The target is small nuclear ribonucleoprotein E, from Metazoa.

Target sequence: MASKSFSGRKLMVQPINLIFRFVQNKTRVQIWLYEDTTTRLEGIITGFDEYMNLVLKDTEEINLTNNERNSFGRLMLKGENVTVIMKCPRPEED

Starting nanobody (both chains are numbered sequentially): QVQLQESGGGLVQPGGSLRLSCAASGTLSSIYRVGWYRQAPGKERELVASISRSGRTLYAESVEGRFTISRDNVKNTLYLQMNSLKPEDTAMYYCRDSLATSWGQGTQVTVSS

Structure prediction before any mutation:
Amino acid sequence: MASKSFSGRKLMVQPINLIFRFVQNKTRVQIWLYEDTTTRLEGIITGFDEYMNLVLKDTEEINLTNNERNSFGRLMLKGENVTVIMKCPRPEED
Amino acid sequence: QVQLQESGGGLVQPGGSLRLSCAASGTLSSIYRVGWYRQAPGKERELVASISRSGRTLYAESVEGRFTISRDNVKNTLYLQMNSLKPEDTAMYYCRDSLATSWGQGTQVTVSS
Repeated sequence: MASKSFSGRKLMVQPINLIFRFVQNKTRVQIWLYEDTTTRLEGIITGFDEYMNLVLKDTEEINLTNNERNSFGRLMLKGENVTVIMKCPRPEED
Repeated sequence: QVQLQESGGGLVQPGGSLRLSCAASGTLSSIYRVGWYRQAPGKERELVASISRSGRTLYAESVEGRFTISRDNVKNTLYLQMNSLKPEDTAMYYCRDSLATSWGQGTQVTVSS
């Protein structure tokens, strides 16, 4: 799991279990790329394997320097590219 | 800021190949991620492929196995080798780095029988 730390106590959550729940719930996730501080991906994970390779749909590339978004569609993403996977909050809930 | 200029587009039959080039005005190795994007008339611009400074690649599923992105830091050039072209690949193709604030003129790829 690209991890979340809990203050004062560390709980190790199996990354596969978290990814499985994202797939089940069709959760839109934000994905941080290895050694890239300027670009992130957002999308819905539709499949994964034991090596954390992912299949995404409705994928967008997000440019953090100017907030541009570019459509990607479906993407096969090798796990070696991934450093963080996190739930993407829905905008209307604030 | 590095400026990027696209070239290599053209008219090709289905199943054909083209190699697009993207020449950089500065040092390409200073740019962490660069990519090829395309836009067909009436459609949103979409990412086709990108490559990191260390050579890690991403591909849209629609082009996986057919297109290959590469970068040559000595020649300051980004390439997109496009094989097994299909009519749905018809679009204006752009190269762009993650720090750019504008798009270039692009290079037109047309695949028709």

All structures and binding effects here are computed, and no binder was made or tested.

## Variant 1: Y32K, R33L

Both swaps fall in the binder's CDR1, where Tyr32 grazes target Glu35, and Arg33 forms a salt bridge with target Asp36 and rests against target Thr39. The pair is predicted to impair binding severely, so the starting design remains the current lead. No reliable pose emerges. Leucine cannot pair with a carboxylate, which may explain the loss, though Lys32 could contribute.

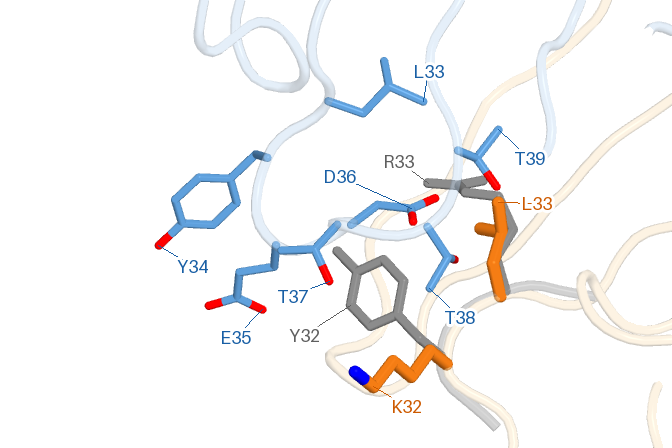
R33L and Y32K near target Glu35, Asp36 and Thr39, with old side chains gray, new ones orange and target residues blue. Here and below, any dashes link polar atoms that lie close in one sampled model; the discussion ignores those that don't recur across predictions.

## Variant 2: R33S, R96S, S98V

Arg33 pairs with target Asp36, and in CDR3 Arg96 pairs with target Glu68, while Ser98 hydrogen-bonds to target Thr38 and, through its backbone, to Asn63 and Thr65. Predicted binding falls sharply. The complex cannot be placed with confidence, plausibly because the salt bridges and a hydroxyl disappear together.

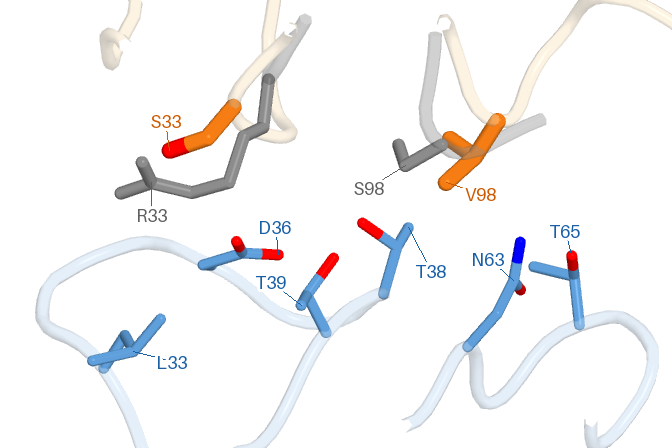
S98V and R33S, laid onto the earlier design's pose, near target Asp36, Thr38 and Asn63.

## Variant 3: L58I, L99S

Leu58 in CDR2 sits against target Asn81, and Leu99 in CDR3 only brushes target Thr38 and Thr65. These swaps are predicted to improve binding, and both enter the current lead. Ile58 reaches target Leu33 and Leu77 as well as Asn81, Ser99 has no stable partner, and binder Tyr32 now meets target Thr38. Isoleucine's branched shape probably suits the nonpolar strand surface, although neither swap is tried alone.

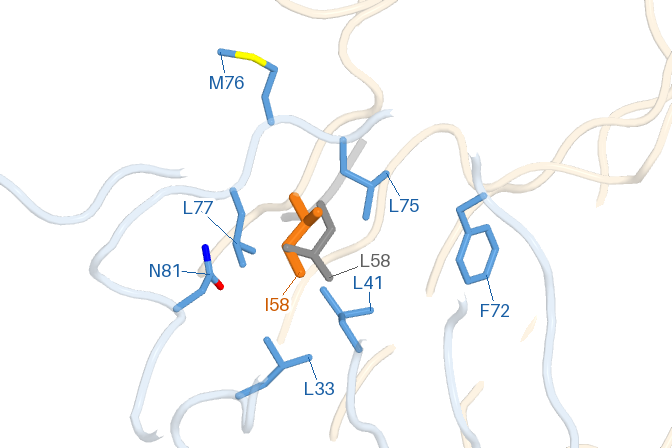
L58I near target Leu33, Leu77 and Asn81.

## Variant 4: Y32F, R56Q

Tyr32 lies against target Thr38. Arg56 in CDR2 touches target Tyr34, forms a salt bridge with Glu35 and hydrogen-bonds to the Glu80 backbone. The variant is predicted to impair binding and is dropped. Phe32 keeps its contact, while Gln56 touches target Tyr34 and Asn81 without arginine's polar links, which nothing here appears to make up for.

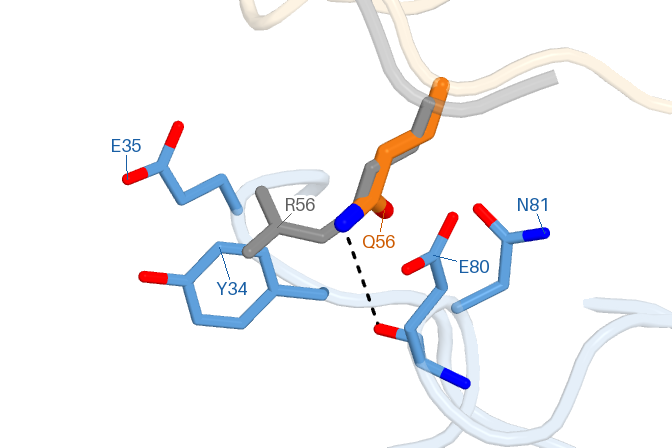
R56Q near target Tyr34, Glu35, Glu80 and Asn81.

## Variant 5: I58F, S98Y

Aromatic rings replace Ile58, which contacts target Leu33, Leu77 and Asn81, and Ser98, which hydrogen-bonds to target Thr38 and Asn63. A large loss of binding is predicted, with no dependable pose. Crowding is one possible cause, especially where tyrosine replaces a small residue lying close to the target.

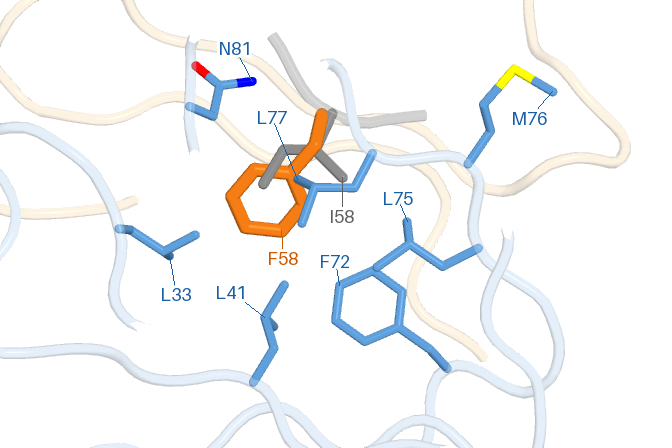
I58F near target Leu33, Leu77 and Asn81.

## Variant 6: R56E, I58L

This variant reverses the charge of Arg56, the partner of target Tyr34, Glu35 and Glu80, and returns Ile58, beside target Leu33, Leu77 and Asn81, to leucine. It is predicted to impair binding greatly. Glu56 hydrogen-bonds to target Asn81, and Leu58 shifts to target Leu41 and Phe72. Giving up both the arginine links and isoleucine's fit may be too costly.

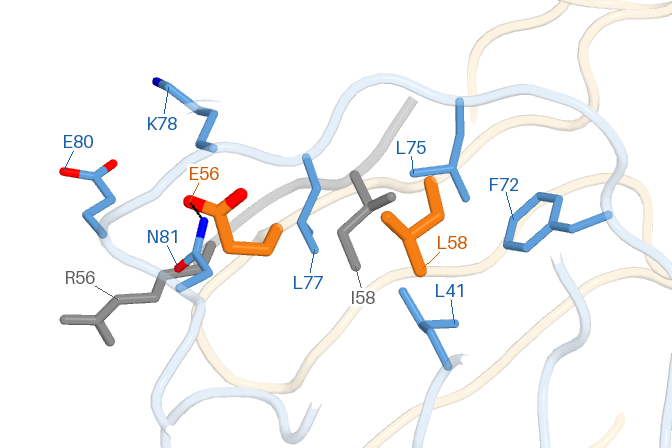
I58L and R56E near target Leu41, Phe72, Glu80 and Asn81.

## Variant 7: S54G, A100S

Ser54 in CDR2 hydrogen-bonds to target Glu35, and the backbone of Ala100 in CDR3 bonds to target Asn66. Predicted binding is essentially unchanged, and the current lead stays. Both hydrogen bonds fade to glancing contacts, while binder Thr101 meets target Asn66. The bonds may matter little, or the new contact may offset them.

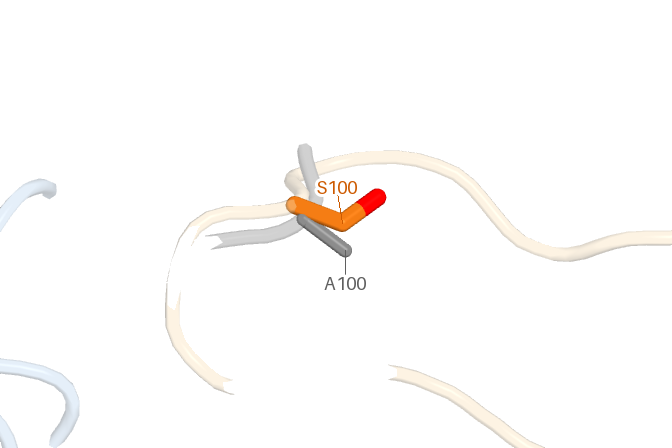
A100S, with no target residue close enough to be drawn.

## Variant 8: S54H, I58Y, R96Q

Ser54 bonds to target Glu35, Ile58 touches target Leu33, Leu77 and Asn81, and Arg96 pairs with target Glu68. Together the swaps are predicted to impair binding. His54 preserves its hydrogen bond, and Tyr58 spreads over target Leu33, Leu41, Leu75 and Leu77 and bonds to Glu61. Gln96 has no lasting partner, so the missing salt bridge may outweigh the broader packing.

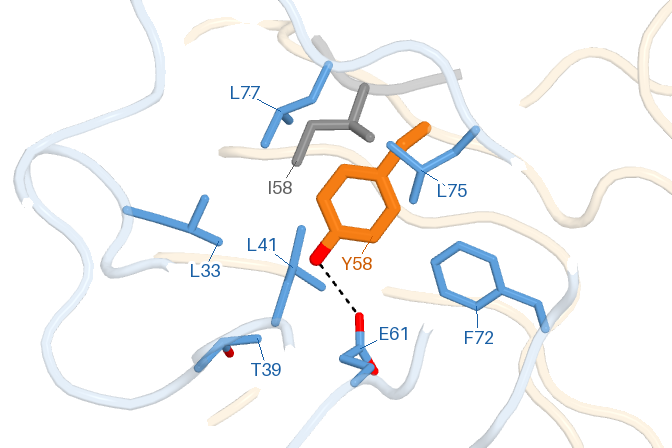
I58Y near target Leu33, Leu41, Glu61, Leu75 and Leu77.

## Variant 9: Y59R, S98L

Tyr59 in CDR2 skims target Leu75 and Met76, and Ser98 hydrogen-bonds to target Thr38 and Asn63. Binding is predicted to suffer badly. Arg59 gains a main-chain hydrogen bond with target Met76, but Leu98 trades serine's bonds for contact with target Glu61, and binder Tyr32 leaves target Thr38. Leucine's bulk probably displaces CDR3.

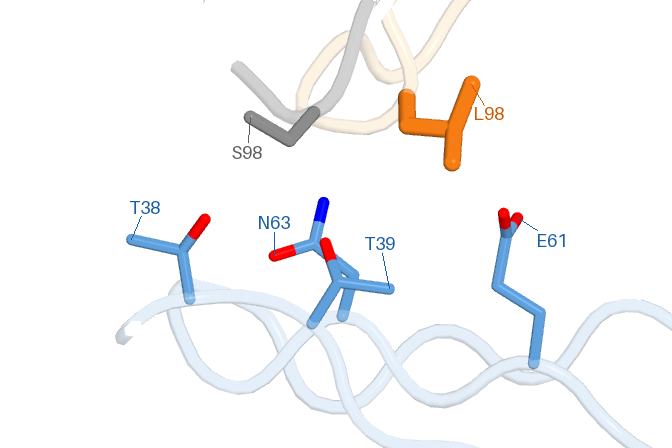
S98L near target Thr38, Glu61 and Asn63.

## Variant 10: Y32T, S98G

Tyr32 and Ser98 both contact target Thr38, and the Ser98 backbone also bonds to target Asn63. Shrinking the two is predicted to improve binding, and this becomes the current lead. Thr32 settles against target Asp36, while Gly98 keeps the backbone bond to Asn63. Serine's hydroxyl thus looks dispensable, and glycine may let the loop sit more easily, though Thr32 could share the credit.

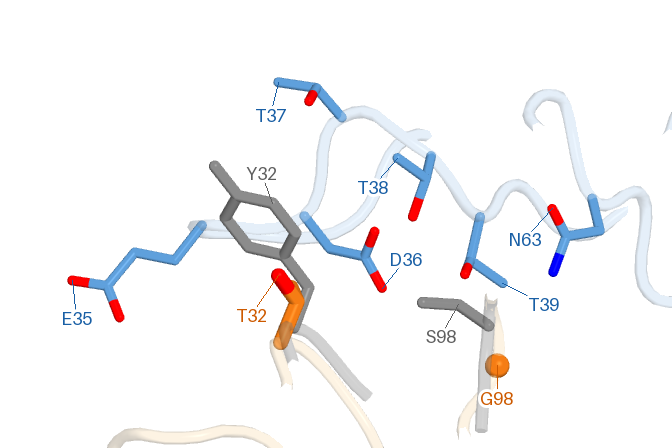
S98G and Y32T near target Asp36, Thr38 and Asn63.

## Variant 11: R56T, Y59R, S99R

In the current lead, Arg56 contacts target Tyr34 and the Glu80 backbone, Tyr59 makes a main-chain bond with target Met76, and Ser99 grazes target Asn63, Thr65 and Asn66. The trio is predicted to impair binding heavily. Thr56 bonds to target Asn81, Arg59 loses the Met76 bond, and Arg99 reaches target Thr38. Arginine may be a poor neighbor for nonpolar target Leu75 and Met76, but the contacts single out no cause.

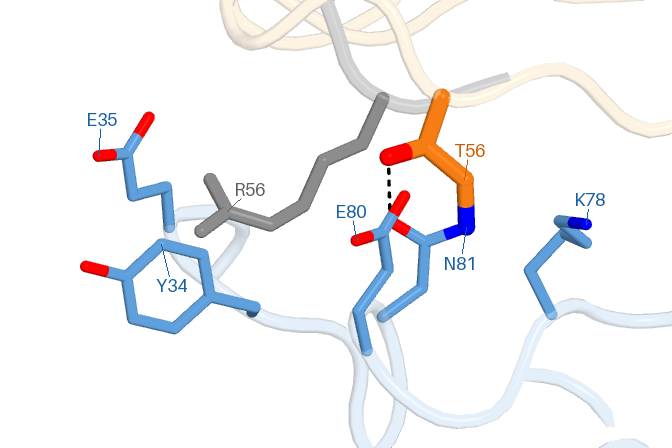
R56T near target Tyr34, Glu80 and Asn81.

## Variant 12: R33Y, G98A

Arg33 holds the salt bridge to target Asp36, and Gly98 the backbone bond to target Asn63. The prediction is a steep drop in binding. No trustworthy pose is found, as in the earlier variants lacking Arg33. This points to the lost charge pair, although even a methyl group at binder position 98 may cost something.

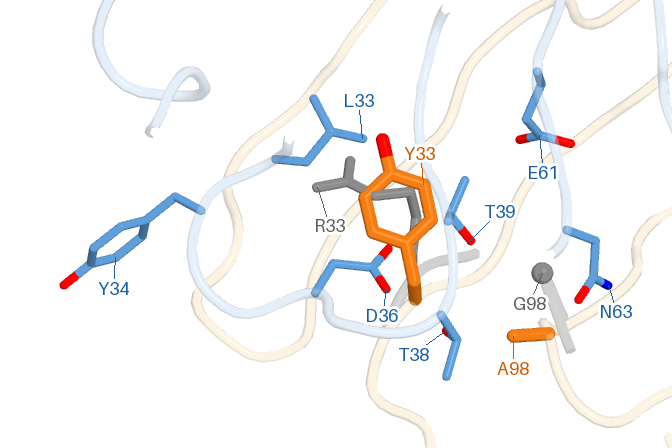
R33Y and G98A near target Asp36 and Asn63.

## Variant 13: T57Q, R96Q, S99Y

The backbone of Thr57 in CDR2 bonds to target Asn81, Arg96 pairs with target Glu68, and Ser99 lightly touches target Asn63, Thr65 and Asn66. This combination is predicted to impair binding. Gln57 and Gln96 only brush their former partners, and binder Thr32 leaves target Asp36. New packing, including Tyr99 on target Thr38 and binder Arg33 on target Leu33, apparently fails to repay the lost polar links.

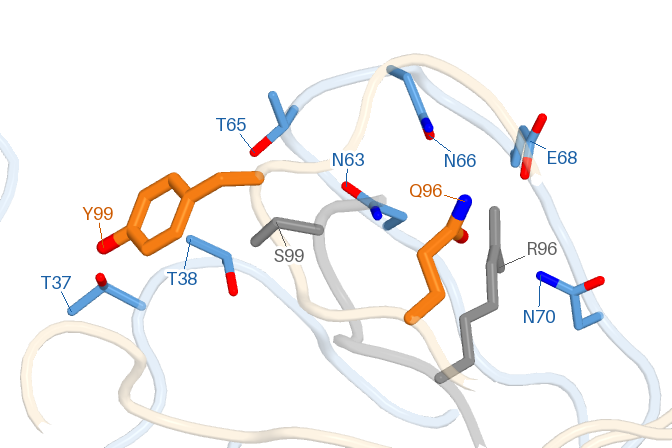
S99Y and R96Q near target Thr38, Asn63 and Glu68.

## Variant 14: G98S, A100S

The backbones of Gly98 and Ala100 bond to target Asn63 and Asn66, respectively. Serine at both sites is predicted to impair binding. Ser98 keeps its bond, whereas Ser100 merely grazes target Asn66. Since A100S was tolerated alongside S54G, the result hints that position 98 prefers glycine.

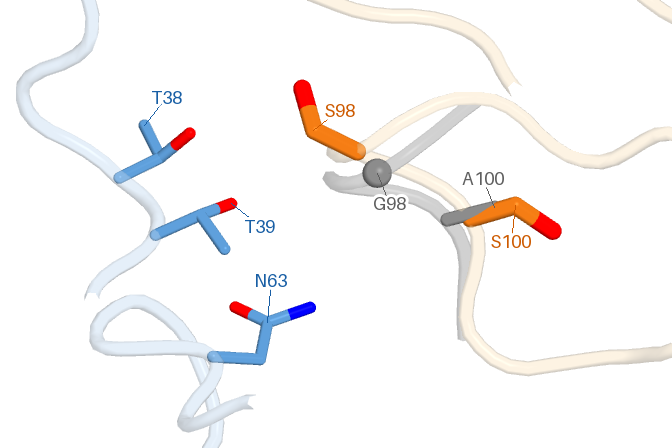
G98S and A100S near target Thr38, Thr39 and Asn63.

## Variant 15: S50T, R56E, Y59F

All three sites are in CDR2. Ser50 has no stable partner, Arg56 contacts target Tyr34 and Glu80, and Tyr59 bonds to the main chain of target Met76. The set is predicted to improve binding and is carried into the current lead.

Thr50 now packs against target Phe72, and binder Leu47 reaches target Asn70. Glu56 touches target Asn81 but lies near the like charge of Glu80, and Phe59 only skims target Phe72, Leu75 and Met76. Hydrogen bonds from binder Tyr37 to target Glu61 and binder Ser54 to target Glu35 disappear. Better packing around Phe72 may outweigh these costs. R56E also appeared in the much poorer variant 6, so its effect may depend on its neighbors.

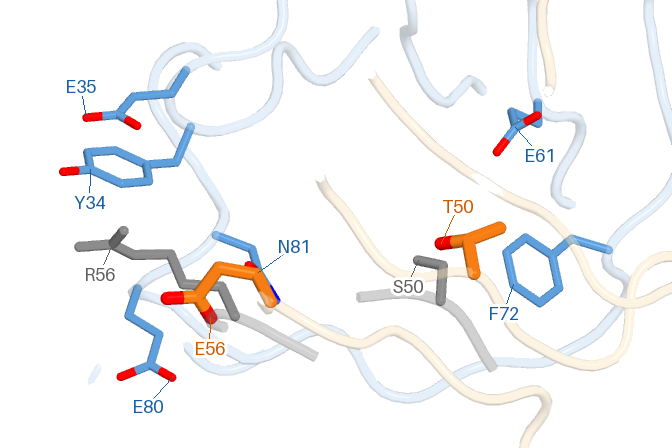
R56E and S50T near target Phe72, Glu80 and Asn81.

## Variant 16: T50G, I58K, S99T

Thr50 and Ile58 both rest on target Phe72, and Ile58 also covers target Leu33, Leu75 and Leu77. Ser99 now bonds to target Asn63 and touches Thr65. These swaps are predicted to impair binding drastically, and the pose becomes uncertain. Removing threonine's packing while placing a charge among leucines would be expected to disrupt this nonpolar patch.

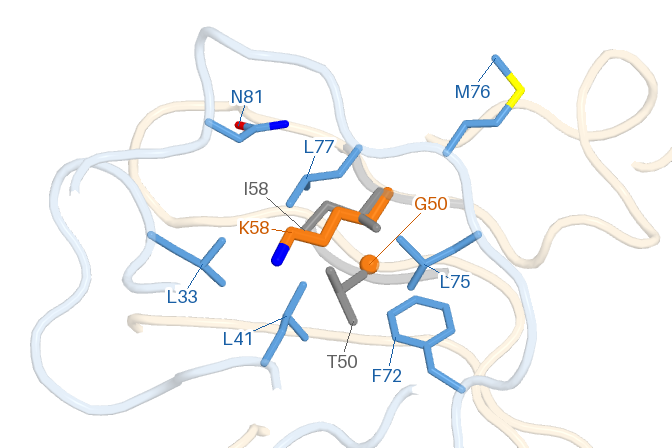
I58K and T50G, laid onto the earlier design's pose, near target Leu33, Phe72, Leu75 and Leu77.

## Variant 17: F59I, A100G

Phe59 lightly touches target Phe72, Leu75 and Met76, and the Ala100 backbone bonds to target Asn66. Predicted binding is much weaker. Ile59 remains peripheral, and Gly100 bonds to target Asn63 instead. Binder Tyr37 regains its bond to target Glu61, but binder Arg33, Leu47 and Thr50 lose their packing on target Thr39, Asn70 and Phe72, respectively. Such scattered changes suggest that the whole nanobody shifts.

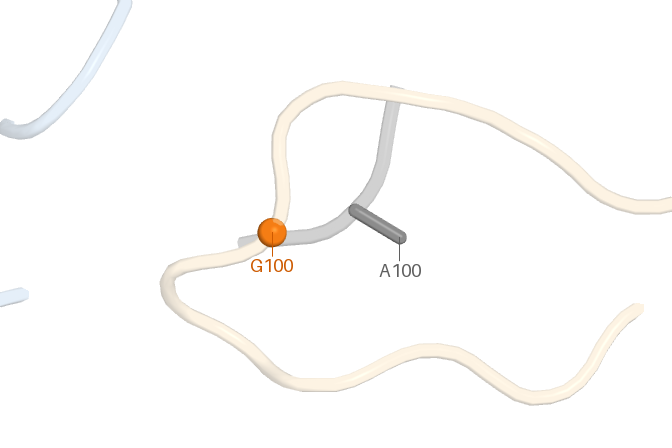
A100G, with no target residue close enough to be drawn.

## What the predictions favor

The best design is variant 15, which carries Y32T, S50T, R56E, L58I, Y59F, S98G and L99S. It is predicted to bind far better than the starting nanobody, with a confidently modelled interface.

Final sequence: QVQLQESGGGLVQPGGSLRLSCAASGTLSSITRVGWYRQAPGKERELVATISRSGETIFAESVEGRFTISRDNVKNTLYLQMNSLKPEDTAMYYCRDGSATSWGQGTQVTVSS

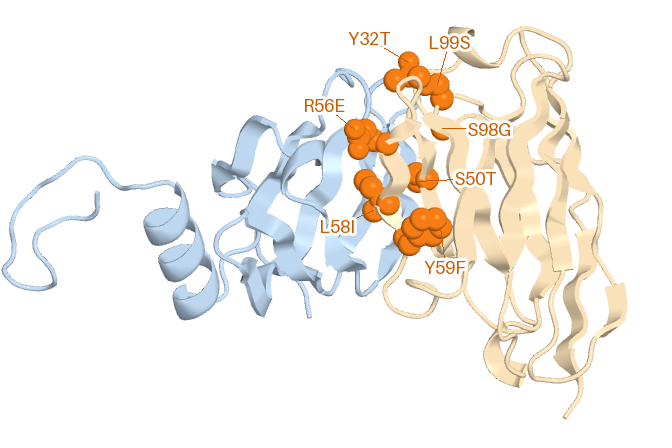
The final complex, with the target pale blue, the binder pale orange and side chains that differ from the start as orange spheres.

The predictions favor arginine at binder positions 33 and 96, opposite target Asp36 and Glu68. Every variant replacing either fares worse, though always with other swaps present. Framework Glu61 of the binder, never varied, adds a salt bridge and a main-chain bond to target Arg74.

The target's nonpolar patch of Leu33, Phe72, Leu75 and Leu77 appears to suit compact, branched side chains. Binder Ile58 spans it, while Thr50 and the unvaried Leu47 and Ala60 surround target Phe72. In CDR3, the predictions favor small residues, Gly98, Ser99 and Ala100, which hydrogen-bond to target Asn63 and Asn66 largely through the backbone.

Binder position 54 seems tolerant, and position 56 shows no consistent charge preference. The changes to avoid, on this computed evidence, are removing Arg33 or Arg96, adding bulk at position 98, and putting a charge into the nonpolar patch.